User: Which surface of the target, a bacterial BRCT domain-containing protein, does this antibody Fv cover?

Target sequence: MISGKSFAFTGEMTTMSRKHAQEEVLRRGGSIPSSVTRELDFLVVGSKNSPLINNGNGKKGKKLRKVEELNQRGDKIQIITEGQFIDMLQVEM

Starting Fv: VH: QITLKESGPTLVKPTQTLTLTCTVSGFLLADGVMHWIRQPPGKALEWLGVISTSGRTAYNAAFMSRLTITKDNSKNQVVLTMNNMDPVDTATYYCARTLGYQYYFDYWGQGTLVTVSS VL: DIQMTQSPSSLSASVGDRVTITCKASQDIFYYLAWYQQKPGKAPKLLIYDASNRATGVPDRFSGSGYGTDFTFTISSLQPEDIATYFCQQDYRFPLTFGQGTKLEIK

The two are predicted to dock like this:
């Protein structure tokens, strides 16, 4: 469910630009906060250049590290794949 | 070549349940987003609902109490079930496809006319 | 729900004429609009998506324009095979909704 939920994006996407992905969230009633906080509902991880080991440029995902820290402290931010995000877009407008 | 074909009964009595099957070929159903749309005689098309690539559904609120869409990827089939049919439900029923996150229909079935009368 | 209203409901034109059909949305749908051609007894065929992009295989004489609430579909030079009903459809929000159609006939 996208409506009423906040989304952040990390890593490059293969299906659309980050700007376009944010627009699709907004038109479905979600929000795009300026920074990752404990209030974030979803972090979407792009599938390009696998960010799991290395972000490809020495810039390991700052948002991913932040979310992992927040979740270690008990926050429940959902980390989802680009594919899972696309599936959400298919049934919610 | 991509094809979608609707099949099922052409005559249904009031209160009965309609079941229509859309059989697809030319693409993997697991990769397609499938919709049911109907067109009452002489009237505008009405969108009924969608089933995502993963099998999640969304329905038009006007029909959602009576409507179920399911699919079987191994059979390349999408199934519409509509309970409690009424003469106003007489229409040509279409299945149609969208791709990804877009909602304009690139392929449609030929349609099947369903008449609801006693 | 977003209401789509087409004008005119029907029109009659000669081969070679420029034909223009309009579609108005009851609220802002940005560019999320498609146009379809439907011949008698046949399923709709996609002509235009995202207000102005021609679908694959659609002749150049078909075009679309518009943004927001007001959209235009044009056939630059009407051909005999273009006799059909034409519909707009918004794909901005569920439920997806369609215009009532414009029936195009040859004089």

Expert: It covers the target's C-terminal helix and tail, including D87 and L89 through M93, along with a neighbouring patch formed by M16, H20, E24 and R27. Binder residues take the prefix H: or L: for the heavy or light chain, and target residues have no prefix. Numbering is sequential along each chain and follows no antibody scheme. Every structure and outcome here is a computed prediction, untested by experiment.

User: What does L:F94L do?

Expert: L:F94, in CDR-L3, lies against V91, E92 and M93. The predicted effect is neutral, so the starting design remains the running best. Leucine reaches only M93, which suggests that the ring's other contacts add little.

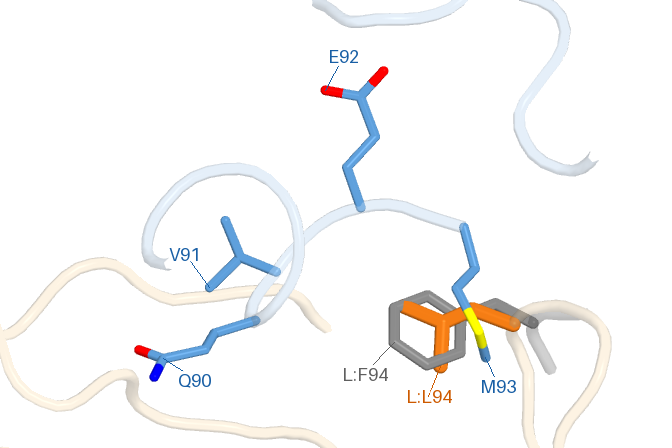
L:F94L beside target Q90, V91, E92 and M93, with the old side chain gray, the new one orange and target residues blue. The close-ups each come from a single predicted structure, whose polar contacts are dashed; the text goes by what most predictions agree on, which may be fewer bonds.

User: And H:S54F?

Expert: H:S54, in CDR-H2, hydrogen-bonds to D87. The mutant is predicted to bind better and becomes the running best. Phenylalanine covers G83, Q84 and D87, with a backbone hydrogen bond to D87, and neighbouring H:T53 gains a bond to D87 too. Because G83 has no side chain, it probably leaves a flat spot on the helix where a ring can settle.

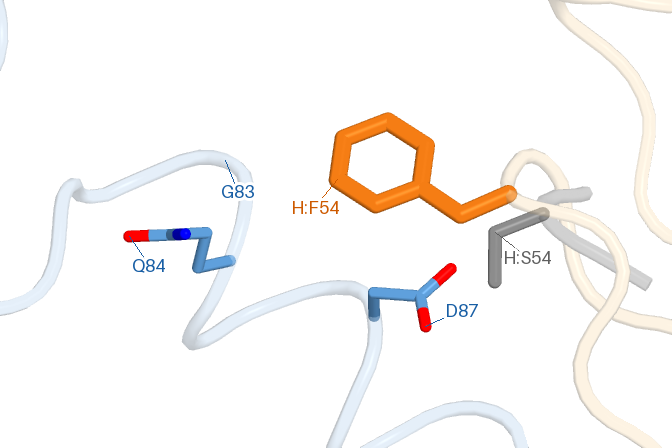
H:S54F with target G83, Q84 and D87.

User: What happens with H:F54G?

Expert: This removes the ring lying over G83, Q84 and D87. It comes out behind in the prediction. Glycine keeps the backbone bond to D87, but the packing goes, as does the bond from H:T53 to D87. H:T53 now leans on Q90, apparently without making up the loss.

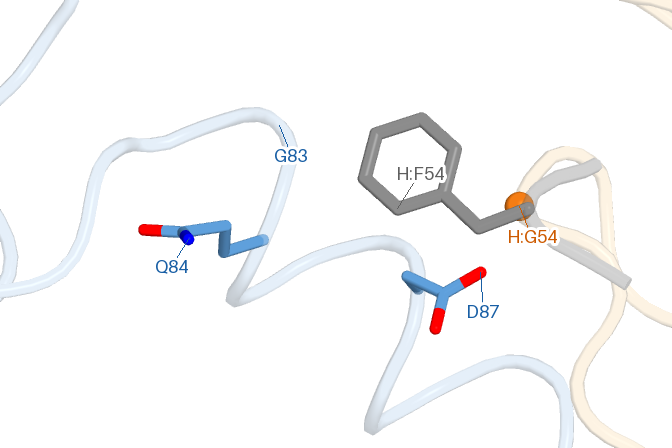
H:F54G near target G83, Q84 and D87.

User: How about H:R56F?

Expert: H:R56, also in CDR-H2, forms a salt bridge with D87 and rests against V91. The predicted effect is strongly negative. The Fv cannot be placed reliably on the target, so there are no new contacts to describe. Losing the positive charge opposite D87 is a likely cause.

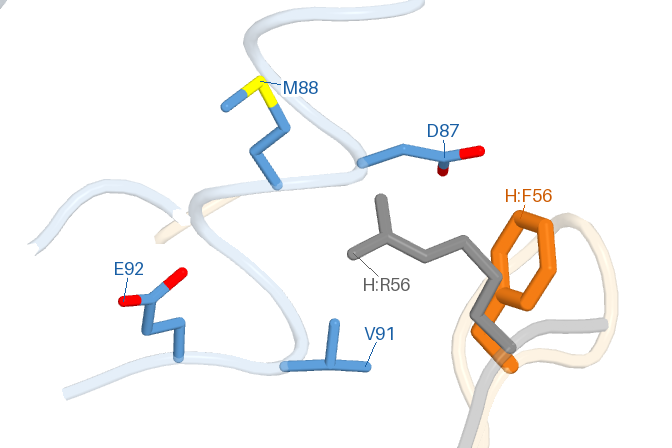
H:R56F with target D87, M88, V91 and E92.

User: What does H:F54N give?

Expert: A small polar amide replaces the ring that covers G83, Q84 and D87. This mutant is predicted to bind far worse, and its position on the target is uncertain. Lost ring packing probably contributes, but does not explain why asparagine fares worse than glycine.

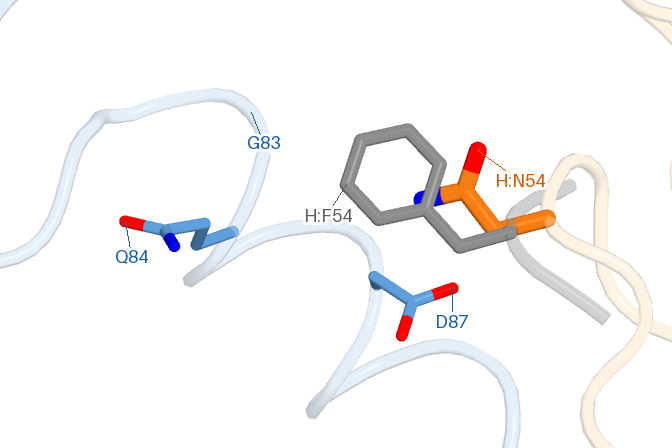
H:F54N beside target G83, Q84 and D87.

User: And H:F54R?

Expert: Here the ring on that same patch gives way to a long, positively charged side chain. The substitution is expected to hurt. Arginine touches G83 and D87 but forms no salt bridge. The Q84 contact disappears, along with the backbone and H:T53 bonds to D87, so a flexible chain seems a poor stand-in for a flat ring, even beside an acid.

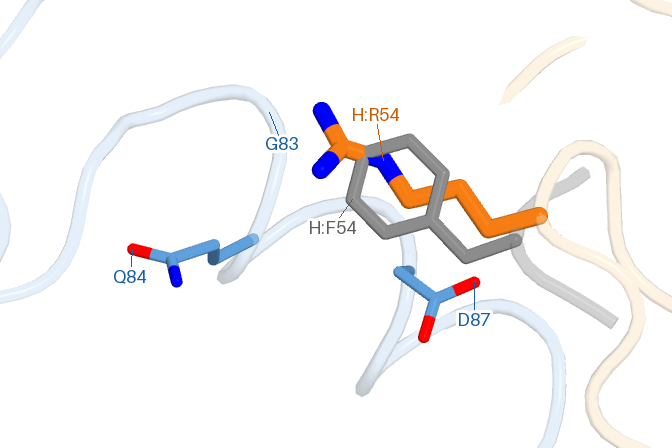
H:F54R with target G83, Q84 and D87.

User: What about L:Y32F?

Expert: L:Y32, in CDR-L1, sits against R27, and this substitution removes only its hydroxyl. The mutant comes out behind in the prediction. Phenylalanine still sits against R27, so the contacts do not explain the drop.

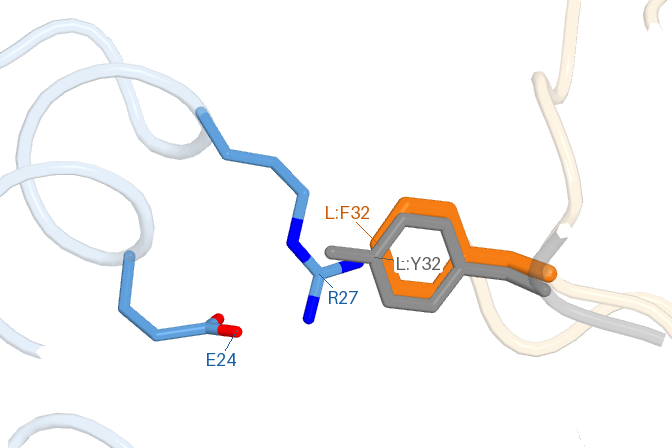
L:Y32F near target E24 and R27.

User: How does H:Y103F fare?

Expert: H:Y103, in CDR-H3, hydrogen-bonds to the backbone of L89 and Q90 and presses against Q90 and M93. The predicted effect is positive, and H:Y103F joins H:S54F in the running best. Phenylalanine keeps the packing without the hydrogen bonds. A hydroxyl must shed water to enter an interface, and these bonds may not repay that cost.

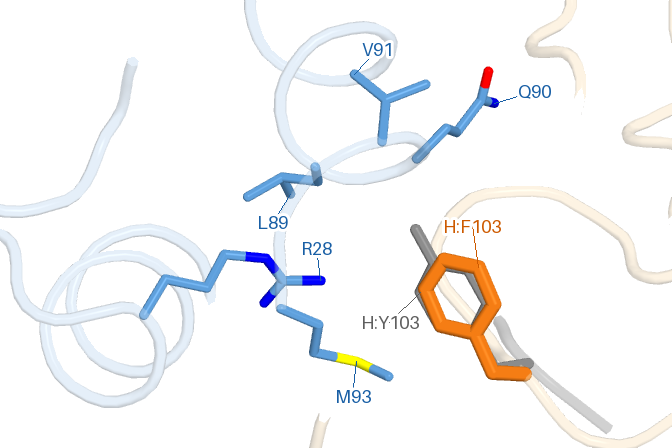
H:Y103F among target R28, L89, Q90, V91 and M93.

User: What if H:S52T and H:R56I come together?

Expert: In CDR-H2, H:S52 hydrogen-bonds to D87 and touches Q90, while H:R56 pairs with D87 and touches V91. The double mutant falls far behind in the prediction, with no dependable binding arrangement. Removing the salt bridge is a plausible cause, as with H:R56F, but the effect of the threonine cannot be separated out.

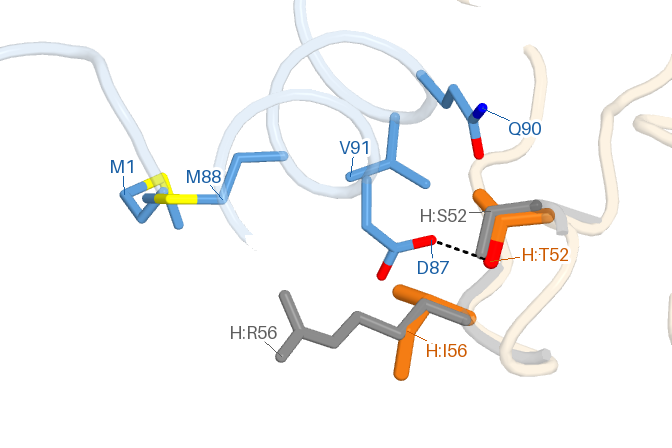
H:S52T and H:R56I with target D87, M88, Q90 and V91.

User: What does H:A58V do?

Expert: The methyl group of H:A58, in CDR-H2, meets V91. The mutant is predicted to bind worse. Valine still meets V91, but H:Y101 in CDR-H3 loses its hydrogen bond and packing with target H20, and L:F94 loses E92. The extra bulk may nudge the whole Fv out of position.

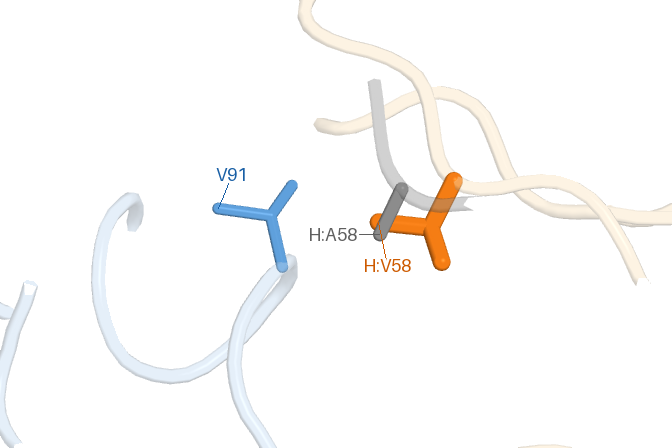
H:A58V beside target V91.

User: And L:Y92D?

Expert: L:Y92, in CDR-L3, lies along R27 and holds it through a backbone hydrogen bond. The predicted effect is negative. Aspartate keeps that bond and adds a salt bridge, and L:Y32 gains a hydrogen bond to R27, but the ring packing is gone. An aromatic face may serve this arginine better than a charge pair that competes with water.

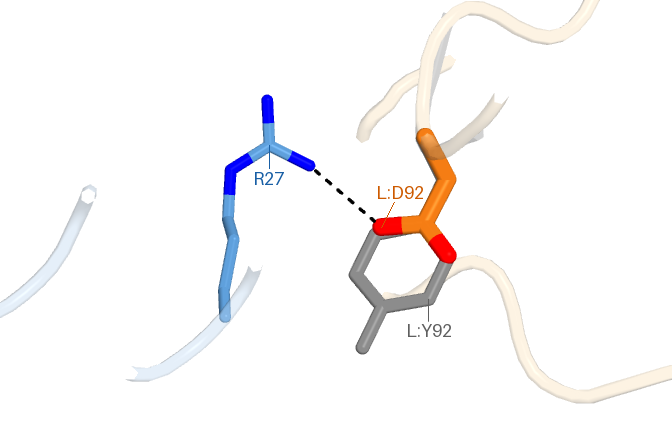
L:Y92D beside target R27.

User: What happens with H:F54Y?

Expert: This adds a hydroxyl to the ring over G83, Q84 and D87. It comes out about level in the prediction, and the running best keeps phenylalanine. Tyrosine makes the same contacts, including the backbone bond to D87, which supports the idea that the ring is what matters.

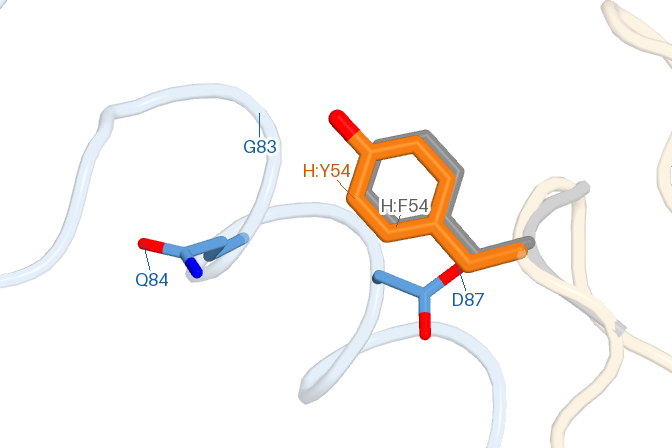
H:F54Y with target G83, Q84 and D87.

User: How about H:V33L?

Expert: H:V33, in CDR-H1, rests against Q90. Lengthening it is expected to hurt. Leucine still touches Q90, and L:R93 gains a hydrogen bond to the R27 backbone, but H:F54 leaves G83 and Q84 and H:T53 loses its bond to D87. The larger side chain probably displaces CDR-H2 from the helix.

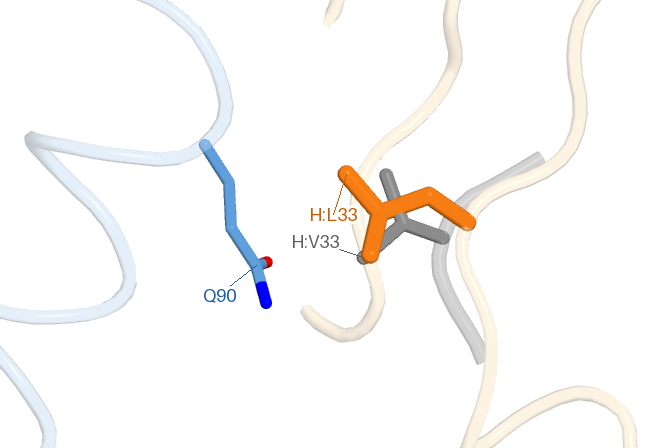
H:V33L next to target Q90.

User: What does H:F54K give?

Expert: Lysine takes the place of the ring spanning G83, Q84 and D87. The mutant is predicted to bind worse. Lysine touches only D87, without a salt bridge, and the backbone and H:T53 bonds to D87 vanish. As with arginine, positive charge apparently cannot replace the ring.

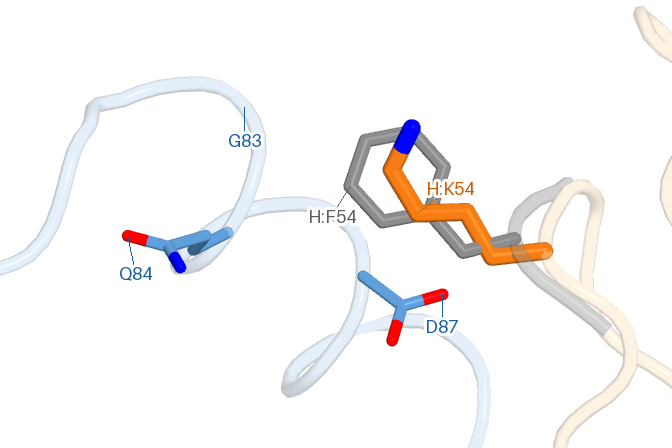
H:F54K near target G83, Q84 and D87.

User: And H:T57S together with H:Q102K?

Expert: H:T57, in CDR-H2, only grazes V91, and H:Q102, in CDR-H3, has no consistent contact with the target. The pair comes out ahead in the prediction, and both enter the running best. Serine likewise just brushes V91, lysine finds no lasting partner, and H:Y101 loses its hold on target H20. These contacts do not account for the gain, and neither substitution can be credited alone.

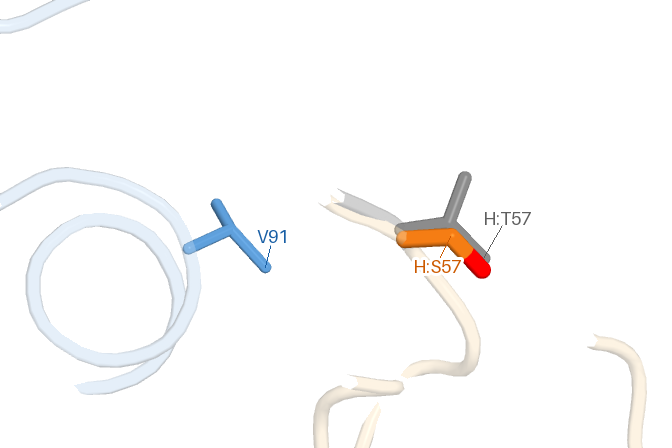
H:T57S beside target V91.

User: What about L:Y32D with L:D91I?

Expert: L:Y32 lies against R27, and L:D91, in CDR-L3, makes a backbone hydrogen bond to it. The predicted effect is large and negative. L:D32 forms a salt bridge with R27, but L:I91 only skims R27 and M93. L:Y92 loses its grip on R27 and H:G100 its backbone bond to Q90, although H:Y101 regains target H20 and H:T53 leans on Q90. The arrangement around R27 seems to be disrupted, and either substitution or both could be responsible.

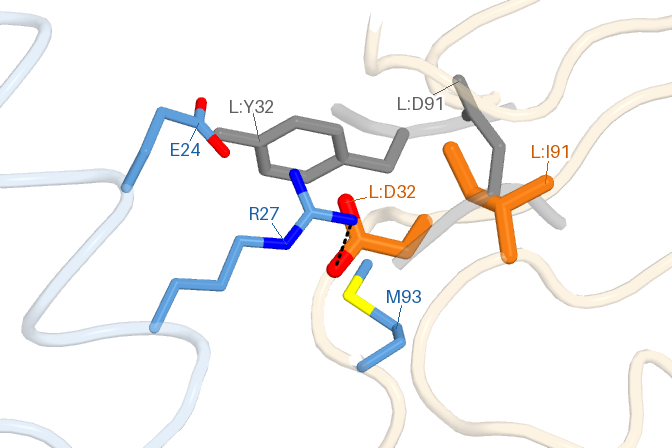
L:Y32D and L:D91I with target E24, R27 and M93.

User: How does H:F103Y fare?

Expert: H:F103 contacts Q90 and M93, and this substitution restores the starting tyrosine. It is expected to hurt. The hydrogen bonds to the L89 and Q90 backbone return, while H:Y101 trades E24 for target H20 and L:R93 loses a contact with M93. This agrees with the earlier comparison at this position: the hydroxyl appears to cost more than its bonds provide.

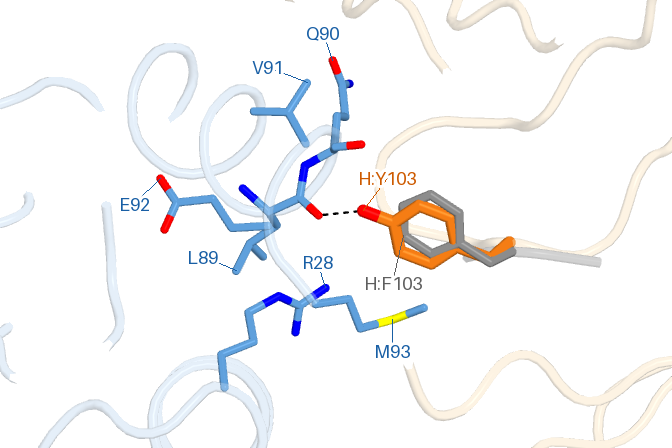
H:F103Y among target R28 and L89 through M93.

User: What happens with H:S52Q plus H:T53A?

Expert: H:S52 hydrogen-bonds to D87 and touches Q90. H:T53 bonds to both, and also reaches Q90 through its backbone. The mutant is predicted to bind much worse, and no trustworthy model of the complex emerges. Glutamine may crowd the site while alanine removes a bonding hydroxyl, but their shares are unknown.

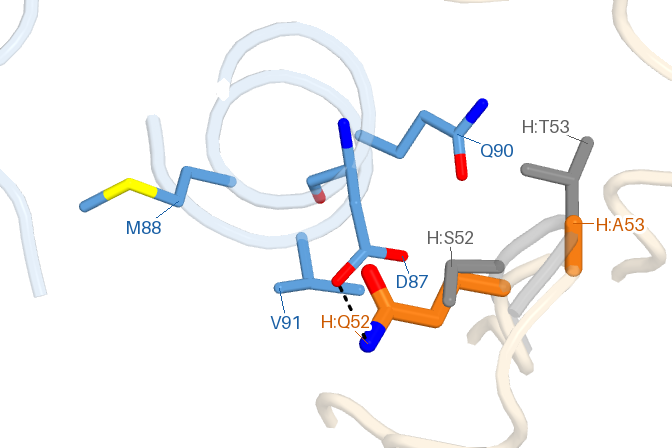
H:S52Q and H:T53A with target D87, M88, Q90 and V91.

User: Which design is best overall?

Expert: It is the one carrying H:S54F, H:T57S, H:Q102K and H:Y103F, with the light chain unchanged. It comes out far ahead of the start in the prediction, and its modelled interface has moderate confidence.

Its sequence is: VH: QITLKESGPTLVKPTQTLTLTCTVSGFLLADGVMHWIRQPPGKALEWLGVISTFGRSAYNAAFMSRLTITKDNSKNQVVLTMNNMDPVDTATYYCARTLGYKFYFDYWGQGTLVTVSS VL: DIQMTQSPSSLSASVGDRVTITCKASQDIFYYLAWYQQKPGKAPKLLIYDASNRATGVPDRFSGSGYGTDFTFTISSLQPEDIATYFCQQDYRFPLTFGQGTKLEIK

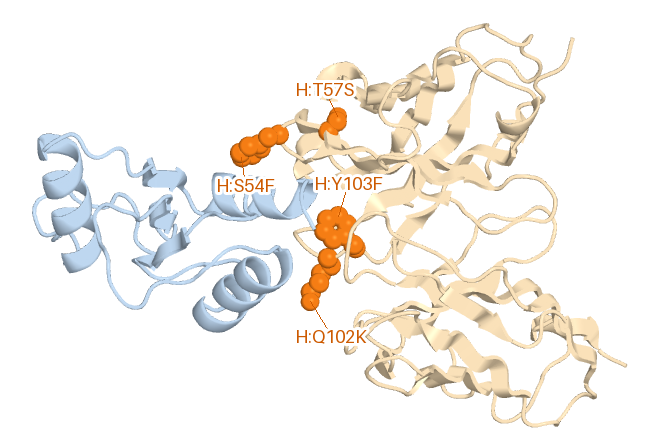
The whole final complex, with the target pale blue, the binder pale orange and the side chains that differ from the start as orange spheres.

User: What does this target want from a binder?

Expert: The predictions favor a polar network around D87 and Q90, built from small hydroxyl side chains at H:S52 and H:T53, a positive charge at H:R56 and the backbone of H:G100. Beside it they favor aromatic rings: phenylalanine or tyrosine at H:54 over G83 and Q84, and phenylalanine at H:103 against Q90 and M93. H:Y101 covers M16, E24 and L89, though no mutant tests it.

On the light chain, they favor tyrosines at L:32 and L:92 around R27, with backbone hydrogen bonds from L:D91 and L:Y92. Either phenylalanine or leucine serves at L:94, next to M93.

The predictions argue against extra bulk at H:33 or H:58, small or positively charged residues at H:54, and changes that strip D87 of its partners. They also argue against trading the rings around R27 for acids, since on this surface a new salt bridge or hydrogen bond does not by itself improve predicted binding.